The target was a YCII-related domain-containing protein from the marine cyanobacterium Prochlorococcus. Its binding site combined a helical patch, a stretch of β-sheet and nearby loops. The binder was a nanobody (VHH), numbered here, like the target, sequentially along its chain.

Target sequence: MPFFVKTEIIKKEYLINNDLKRKIINEHIDWVKKLKKEGINIKSGFLVDELNRPGDGGLLILEMNNYRNALKIIKNDPMIKNDLVEWKLNEWVDPNKSI

Starting nanobody: EVQLLESGGGEVQPGGSLRLSCAASGFTIEDYVMSWYRQAPGKQREWVSTILGETAILYAESVKGRFTISRDNAKNTLYLQMSSLRAEDTAVYYCAAKEKSGPYSWFSGIPRKLYWGQGTLVTVKP

Backbone model:
Amino acid sequence: MPFFVKTEIIKKEYLINNDLKRKIINEHIDWVKKLKKEGINIKSGFLVDELNRPGDGGLLILEMNNYRNALKIIKNDPMIKNDLVEWKLNEWVDPNKSI
Amino acid sequence: EVQLLESGGGEVQPGGSLRLSCAASGFTIEDYVMSWYRQAPGKQREWVSTILGETAILYAESVKGRFTISRDNAKNTLYLQMSSLRAEDTAVYYCAAKEKSGPYSWFSGIPRKLYWGQGTLVTVKP
Repeated sequence: MPFFVKTEIIKKEYLINNDLKRKIINEHIDWVKKLKKEGINIKSGFLVDELNRPGDGGLLILEMNNYRNALKIIKNDPMIKNDLVEWKLNEWVDPNKSI
Repeated sequence: EVQLLESGGGEVQPGGSLRLSCAASGFTIEDYVMSWYRQAPGKQREWVSTILGETAILYAESVKGRFTISRDNAKNTLYLQMSSLRAEDTAVYYCAAKEKSGPYSWFSGIPRKLYWGQGTLVTVKP
């Protein structure tokens, strides 16, 4: 089954608003936990640099049968529903898989 | 076509209350970031409040605790409940809408347009 990757970065206008970010990130965490309990193979995290400082955005990995169904799930992400992030959704293709 | 129509303005005594409405057509307000702005005579238009989602709401410091933004998705309508009104709240109030980011808007190069209503006048008597 294909893997899809959502990448995101928090919009500049919200970078200084820690209360808003914390609230929506907590909603996102709960949303991911709910999907895992429903049997969806999903992982989410944020990216840090070599000094463990955040700022390079977030990454979510989702196993799903096609792009359209992955997009339907991702559109319910609190980070996206609240317009907190710039984001994109791509299929991750393993070049080692044979026909 | 995107259209926003404000209503509910009028004259009120200090300490009074008003409820502004903004009827949206041509789009679904849930897909947009909805805001209120105001412009007092001779001043620049200033931000009042933004609703990002059902619980993600922002207010200008000058209106915190006195104004409440809300929306009714079934009526496609944005609201501003104003209470404890003061003379400095006298302004034309504008509804504004900006489309939420899609999956490829990050590098599209297309600016996200901000749409404006025509405004509704709120006058707080001295």

The structures and outcomes below are model predictions, none of them tested in the laboratory. At the outset, the binder's CDR2 lay against the helices around target Lys23, Glu27 and Asn82, while CDR3 followed the strand bearing target Glu86, Trp87 and Lys88. Each design was made from, and compared with, the best so far, called the incumbent.

The first design was S105G+R112S. Binder Ser105 had hydrogen-bonded to target Glu86, and Arg112 had formed salt bridges with target Asp83 and Glu86, close to the like-charged Lys11. The pair was predicted to be tolerated, without gain, and the starting nanobody remained the incumbent. Gly105 only grazed the strand and Ser112 made no lasting contact, suggesting that those polar interactions offered little net benefit.

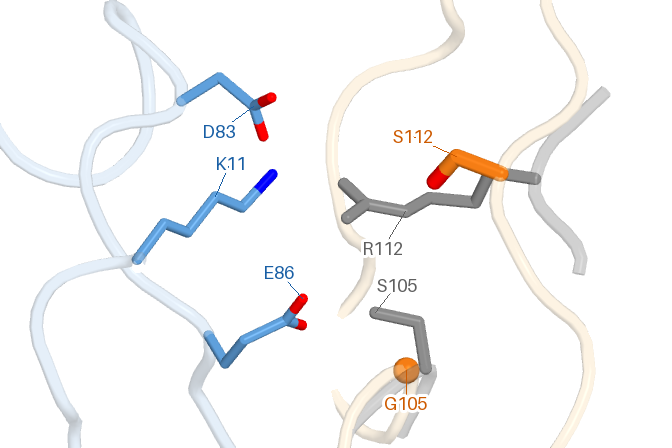
S105G+R112S near target Lys11, Asp83 and Glu86, with old side chains gray, new ones orange and target residues blue. Dashes in these pictures mark polar contacts in a single prediction; only those that persist from model to model count as bonds in the text.

Y104N+W106L replaced two CDR3 aromatics. Tyr104 had hydrogen-bonded to target Tyr67 and the Leu89 backbone and leaned on Lys88, while Trp106 had covered target Glu8, Ile9 and Glu86 through Lys88. By the model, this design was more likely to bind, and it became the incumbent. Asn104 made little contact, but Leu106 kept most of the packing and reached target Thr7. Both Leu106 and binder Ser105 gained main-chain hydrogen bonds with target Trp87, so reduced bulk may have let the loop settle against the strand.

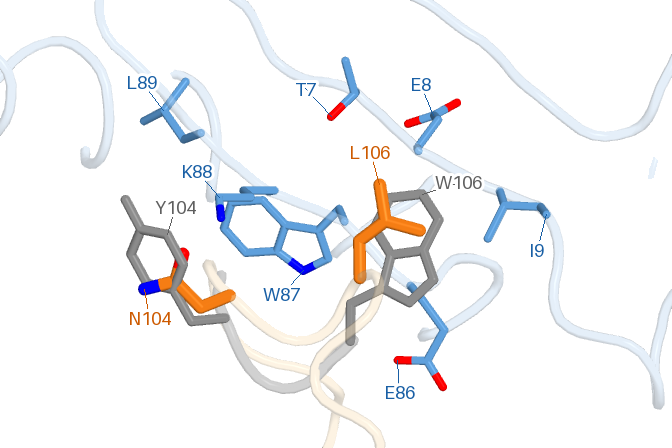
Y104N+W106L beside target Thr7 through Ile9 and Glu86 through Leu89.

In T55E+S105I, binder Thr55 had been hydrogen-bonded to target Lys23 and Glu27, and Ser105 to target Glu86 and Trp87. The combination was predicted to be severely damaging, and the nanobody could not be placed reliably. Repulsion from Glu27 or crowding at the strand could have been responsible.

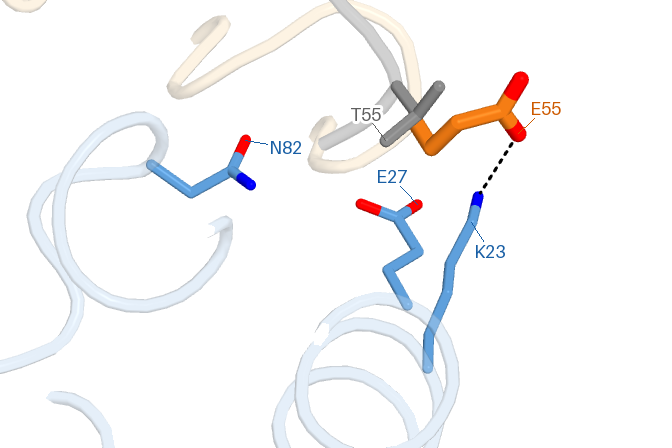
T55E near target Lys23, Glu27 and Asn82.

E54P+L58V altered CDR2, where Glu54 had brushed target Asn82 and Leu58 had rested on target Leu20. Predicted to be advantageous, both substitutions were carried forward. Pro54 lay against target Lys81 and Asn82, and binder Thr55 and Ala56 gained hydrogen bonds to Asn82, although Val58 and Leu52 lost packing. Proline may have stiffened the loop in a shape suited to this helix.

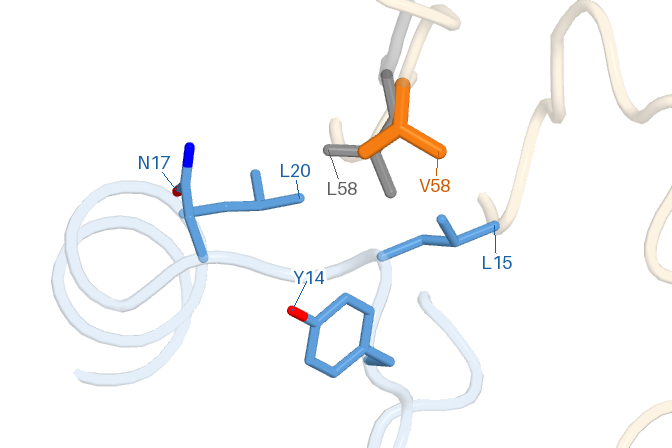
L58V among target Tyr14, Leu15, Asn17 and Leu20.

P54E+R112P exchanged that proline, seated on target Lys81 and Asn82, and the arginine paired with target Glu86. The model made this design less likely to bind. Glu54 scarcely reached Asn82, binder Thr55 lost its hydrogen bonds there, and Pro112 had no stable partner. This fitted an organizing role for Pro54, although the new CDR3 proline may also have contributed.

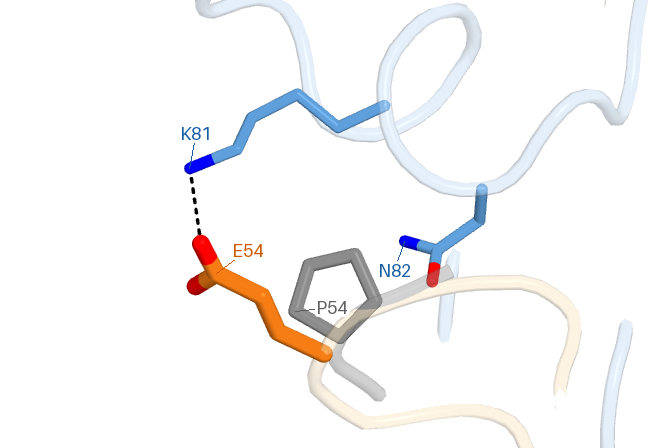
P54E beside target Lys81 and Asn82.

Next came P103M+N104R. Binder Pro103 had lain on target Trp87 and shared a main-chain hydrogen bond with Leu89, while Asn104, in this incumbent, bonded to target Lys88. The substitutions were predicted to be damaging. Met103 contacted Lys88 instead, Arg104 found no regular partner, and binder Gly102 lost its bond to Trp87. The proline ring may have been keeping the loop aligned with the strand.

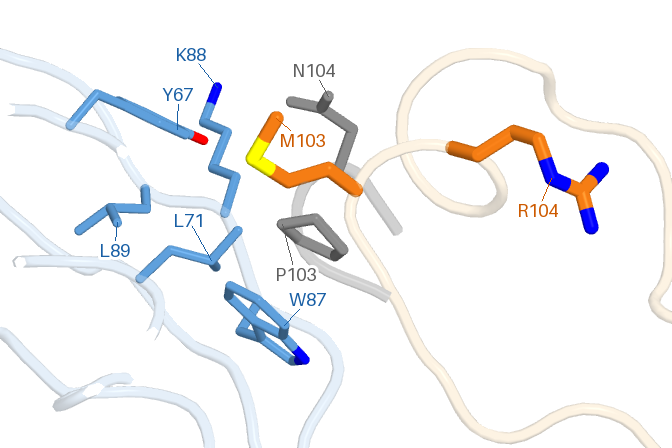
P103M+N104R near target Tyr67, Leu71 and Trp87 through Leu89.

G53L+S101K enlarged two small binder residues. Gly53 had skimmed target Lys81 and Asn82, while Ser101 had hydrogen-bonded to target Lys11 and Glu86 and, through its backbone, to Asp83 and Trp87. Binding became far less likely by the model, which found no dependable arrangement. A long cation beside Lys11 was a plausible cause, though the leucine's effect could not be separated.

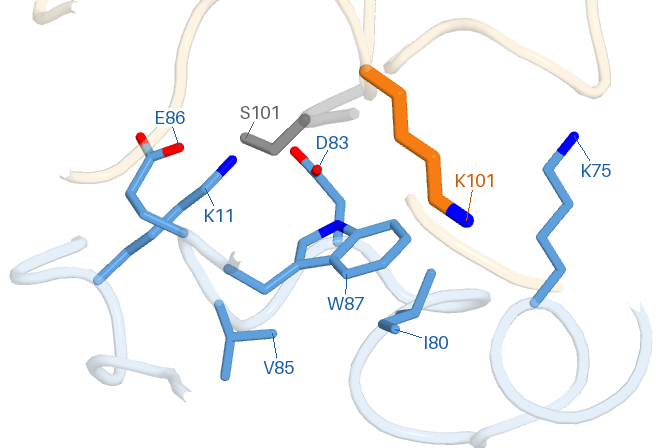
S101K laid onto the incumbent's pose, near target Lys11, Asp83, Glu86 and Trp87.

G53T+S101D changed the same lightly engaged glycine and hydrogen-bonded serine. It was predicted to be tolerated but no better, so the incumbent stood. Asp101 kept the backbone bonds and formed a salt bridge with target Lys11, though near the acidic Asp83 and Glu86. Thr53 bonded to target Asn82, while binder Thr55 lost target Glu27 and Pro54 lost target Lys81. Gains and losses may have cancelled.

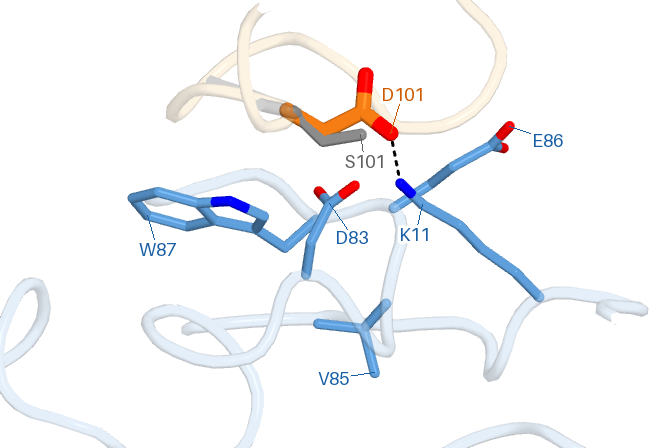
S101D among target Lys11, Asp83, Glu86 and Trp87.

P54Q+G102L replaced the proline on target Lys81 and Asn82 and the glycine whose backbone bonded to target Trp87. The predicted damage was large, and no credible complex emerged. Position 102 may have lacked room for a side chain, and CDR2 may have loosened without its proline.

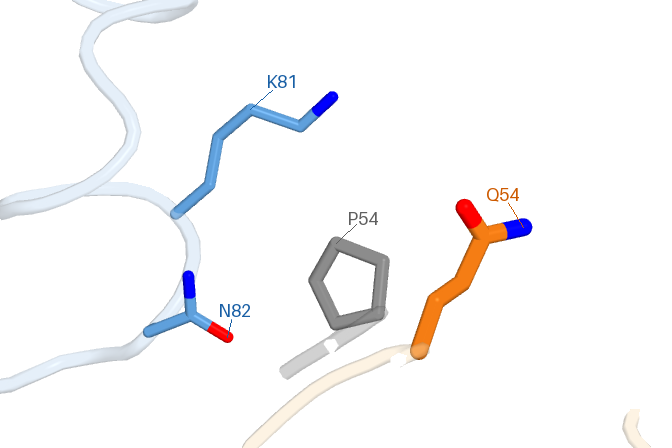
P54Q beside target Lys81 and Asn82.

S101I+S105E substituted two binder serines, each hydrogen-bonded to target Glu86 and Trp87. This design was much less likely to bind, by the model, and its placement was uncertain. Isoleucine would put a nonpolar group among charges, and glutamate an acid beside Glu86; either might have disrupted the interface.

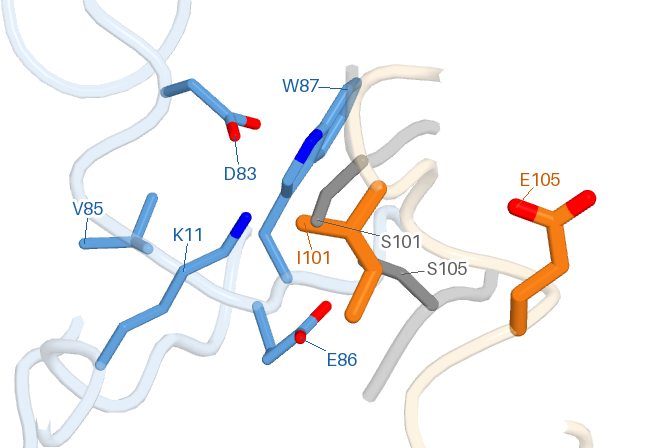
S101I+S105E laid onto the incumbent's pose, near target Lys11, Asp83, Glu86 and Trp87.

Before L106F+R112P, binder Leu106 had spanned target Thr7, Ile9 and Glu86 through Lys88, and Arg112 had paired with target Glu86. The change was predicted to be damaging. Phe106 retained only Lys88, losing the main-chain bond to Trp87, and Pro112 made no persistent contact. Like the original tryptophan, phenylalanine seemed to fit this surface less well than leucine, although Pro112 again clouded the comparison.

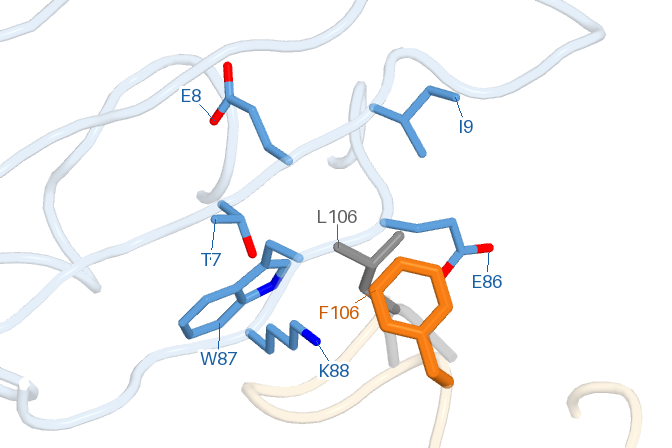
L106F against target Thr7 through Ile9 and Glu86 through Lys88.

G53T+S101G returned to the glycine near target Asn82 and the serine bonded to target Lys11 and Glu86. The model judged it far less likely to bind. Thr53 made the same contacts as before, but Gly101 kept only the backbone bonds. Because this design differed from the tolerated G53T+S101D at position 101 alone, it isolated a strong preference for aspartate over glycine, perhaps reflecting the link to Lys11 or a less flexible backbone.

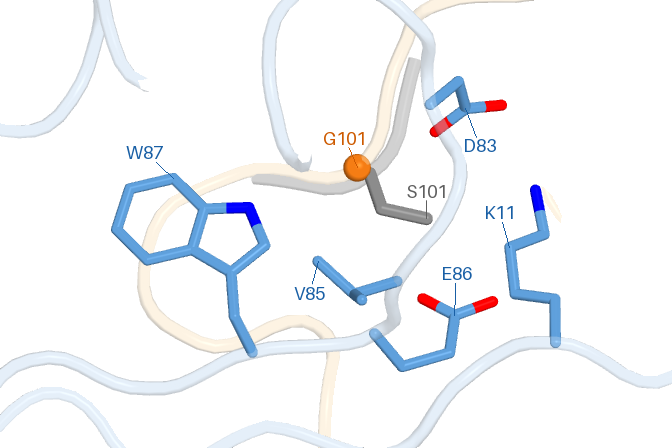
S101G among target Lys11, Asp83, Glu86 and Trp87.

In T55Y+G102M, the threonine had linked target Lys23, Glu27 and Asn82, and the glycine had bonded to target Trp87. The pair was predicted to be highly damaging. With no trustworthy structure to inspect, crowding at either position remained a conjecture.

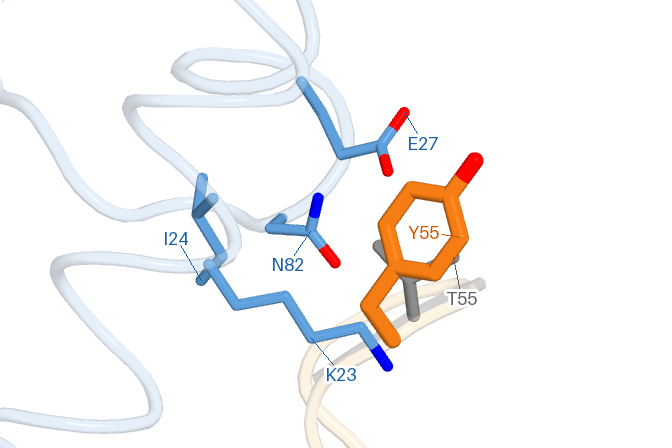
T55Y near target Lys23, Ile24, Glu27 and Asn82.

P103W+R112S replaced the proline on target Trp87 and the arginine paired with target Glu86. The modelled likelihood of binding fell sharply, leaving no well-defined complex. Since R112S had been tolerated earlier, albeit in another background, suspicion fell mainly on the bulky tryptophan.

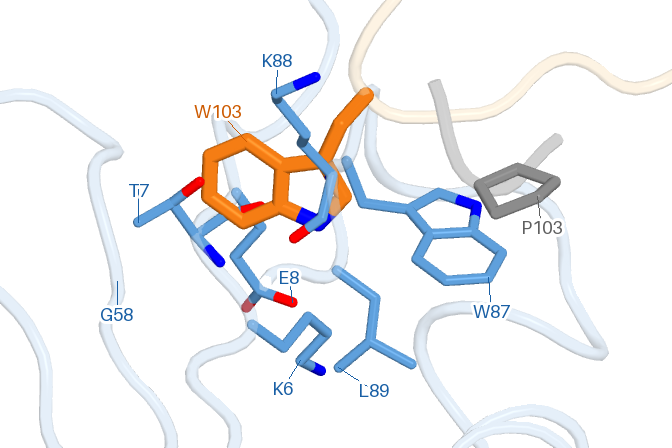
P103W laid onto the incumbent's pose, near target Lys6 through Glu8 and Trp87 through Leu89.

S101D+F107G changed the serine bonded to target Lys11 and Glu86, along with a phenylalanine that had no consistent target contact. It was predicted to be advantageous and became the incumbent. Asp101 again formed a salt bridge with Lys11, Gly107 lightly met Glu86, and binder Leu106 added target Glu8. Binder Ser105 lost its bond to Glu86, while Thr55 traded some hydrogen bonding for packing against target Lys23 and Ile24. Glycine may have let CDR3 relax, but neither substitution could be credited alone.

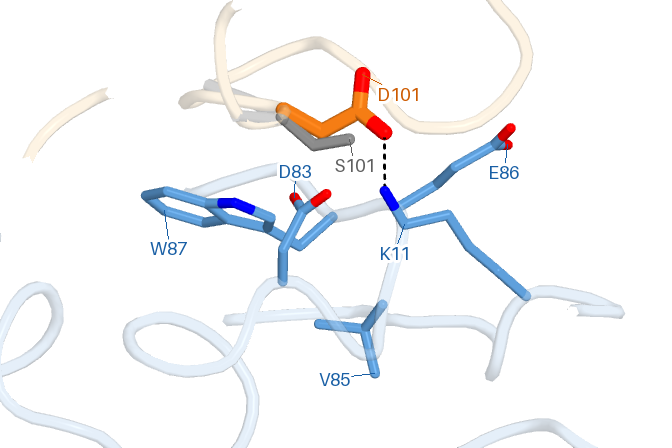
S101D beside target Lys11, Asp83 and Val85 through Trp87.

G102D+S105T altered two binder residues that were hydrogen-bonded to target Trp87. It was predicted to be strongly damaging and gave no reliable binding geometry. As in the other designs that replaced Gly102, a side chain there may have obstructed the approach to the strand.

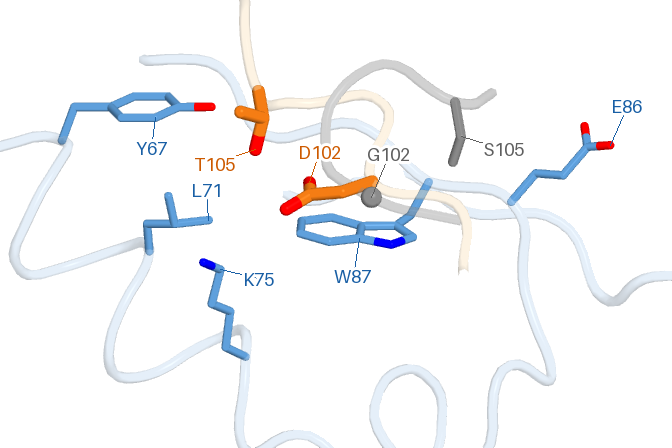
G102D+S105T laid onto the incumbent's pose, near target Tyr67, Leu71, Lys75, Glu86 and Trp87.

G102V+L106K replaced the same glycine on target Trp87 and the leucine lying across both target strands. By the model, binding was far less likely, and the nanobody's position was unresolved. A branched residue at 102 or a charge in place of leucine's nonpolar tip could each have unseated the loop.

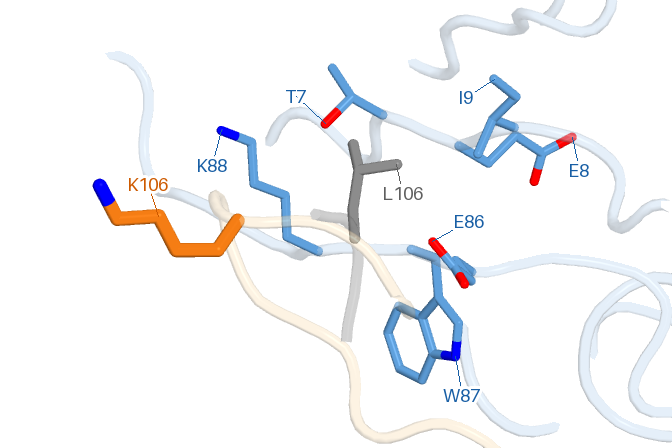
L106K laid onto the incumbent's pose, against target Thr7 through Ile9 and Glu86 through Lys88.

The best design overall carried E54P+L58V+S101D+Y104N+W106L+F107G. It was far more likely to bind than the starting nanobody, by the model, although confidence in its predicted interface was only moderate.

Final nanobody: EVQLLESGGGEVQPGGSLRLSCAASGFTIEDYVMSWYRQAPGKQREWVSTILGPTAIVYAESVKGRFTISRDNAKNTLYLQMSSLRAEDTAVYYCAAKEKDGPNSLGSGIPRKLYWGQGTLVTVKP

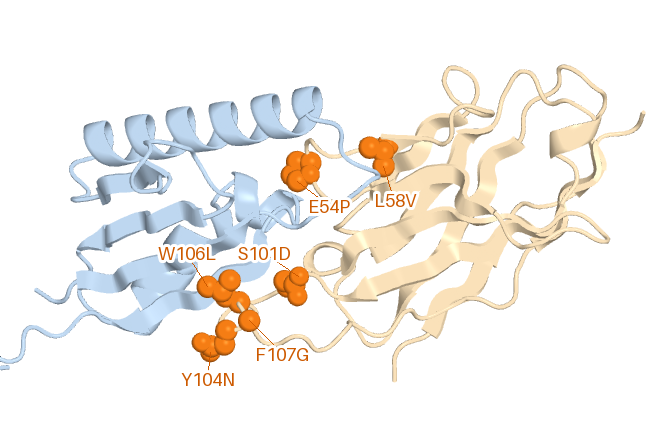
The final complex, with the target pale blue, the binder pale orange and side chains that differ from the start as orange spheres.

The predictions favored a CDR3 held close to target Trp87 by backbone hydrogen bonds from binder positions 101, 102, 105 and 106. That arrangement went with a short polar residue at 101 (aspartate or serine) facing target Lys11, glycine at 102, proline at 103, a small residue such as serine at 105, and leucine at 106. Aromatics at 104 and 107 appeared dispensable. In CDR2, the predictions favored proline at 54 against target Lys81 and threonine at 55 between target Glu27 and Asn82. They disfavored designs with glycine, lysine or isoleucine at 101, any tested side chain at 102, larger residues at 55, 103 or 105, an aromatic or lysine at 106, or proline at 112. Because the substitutions came in pairs, most of these single-position preferences remained inferences.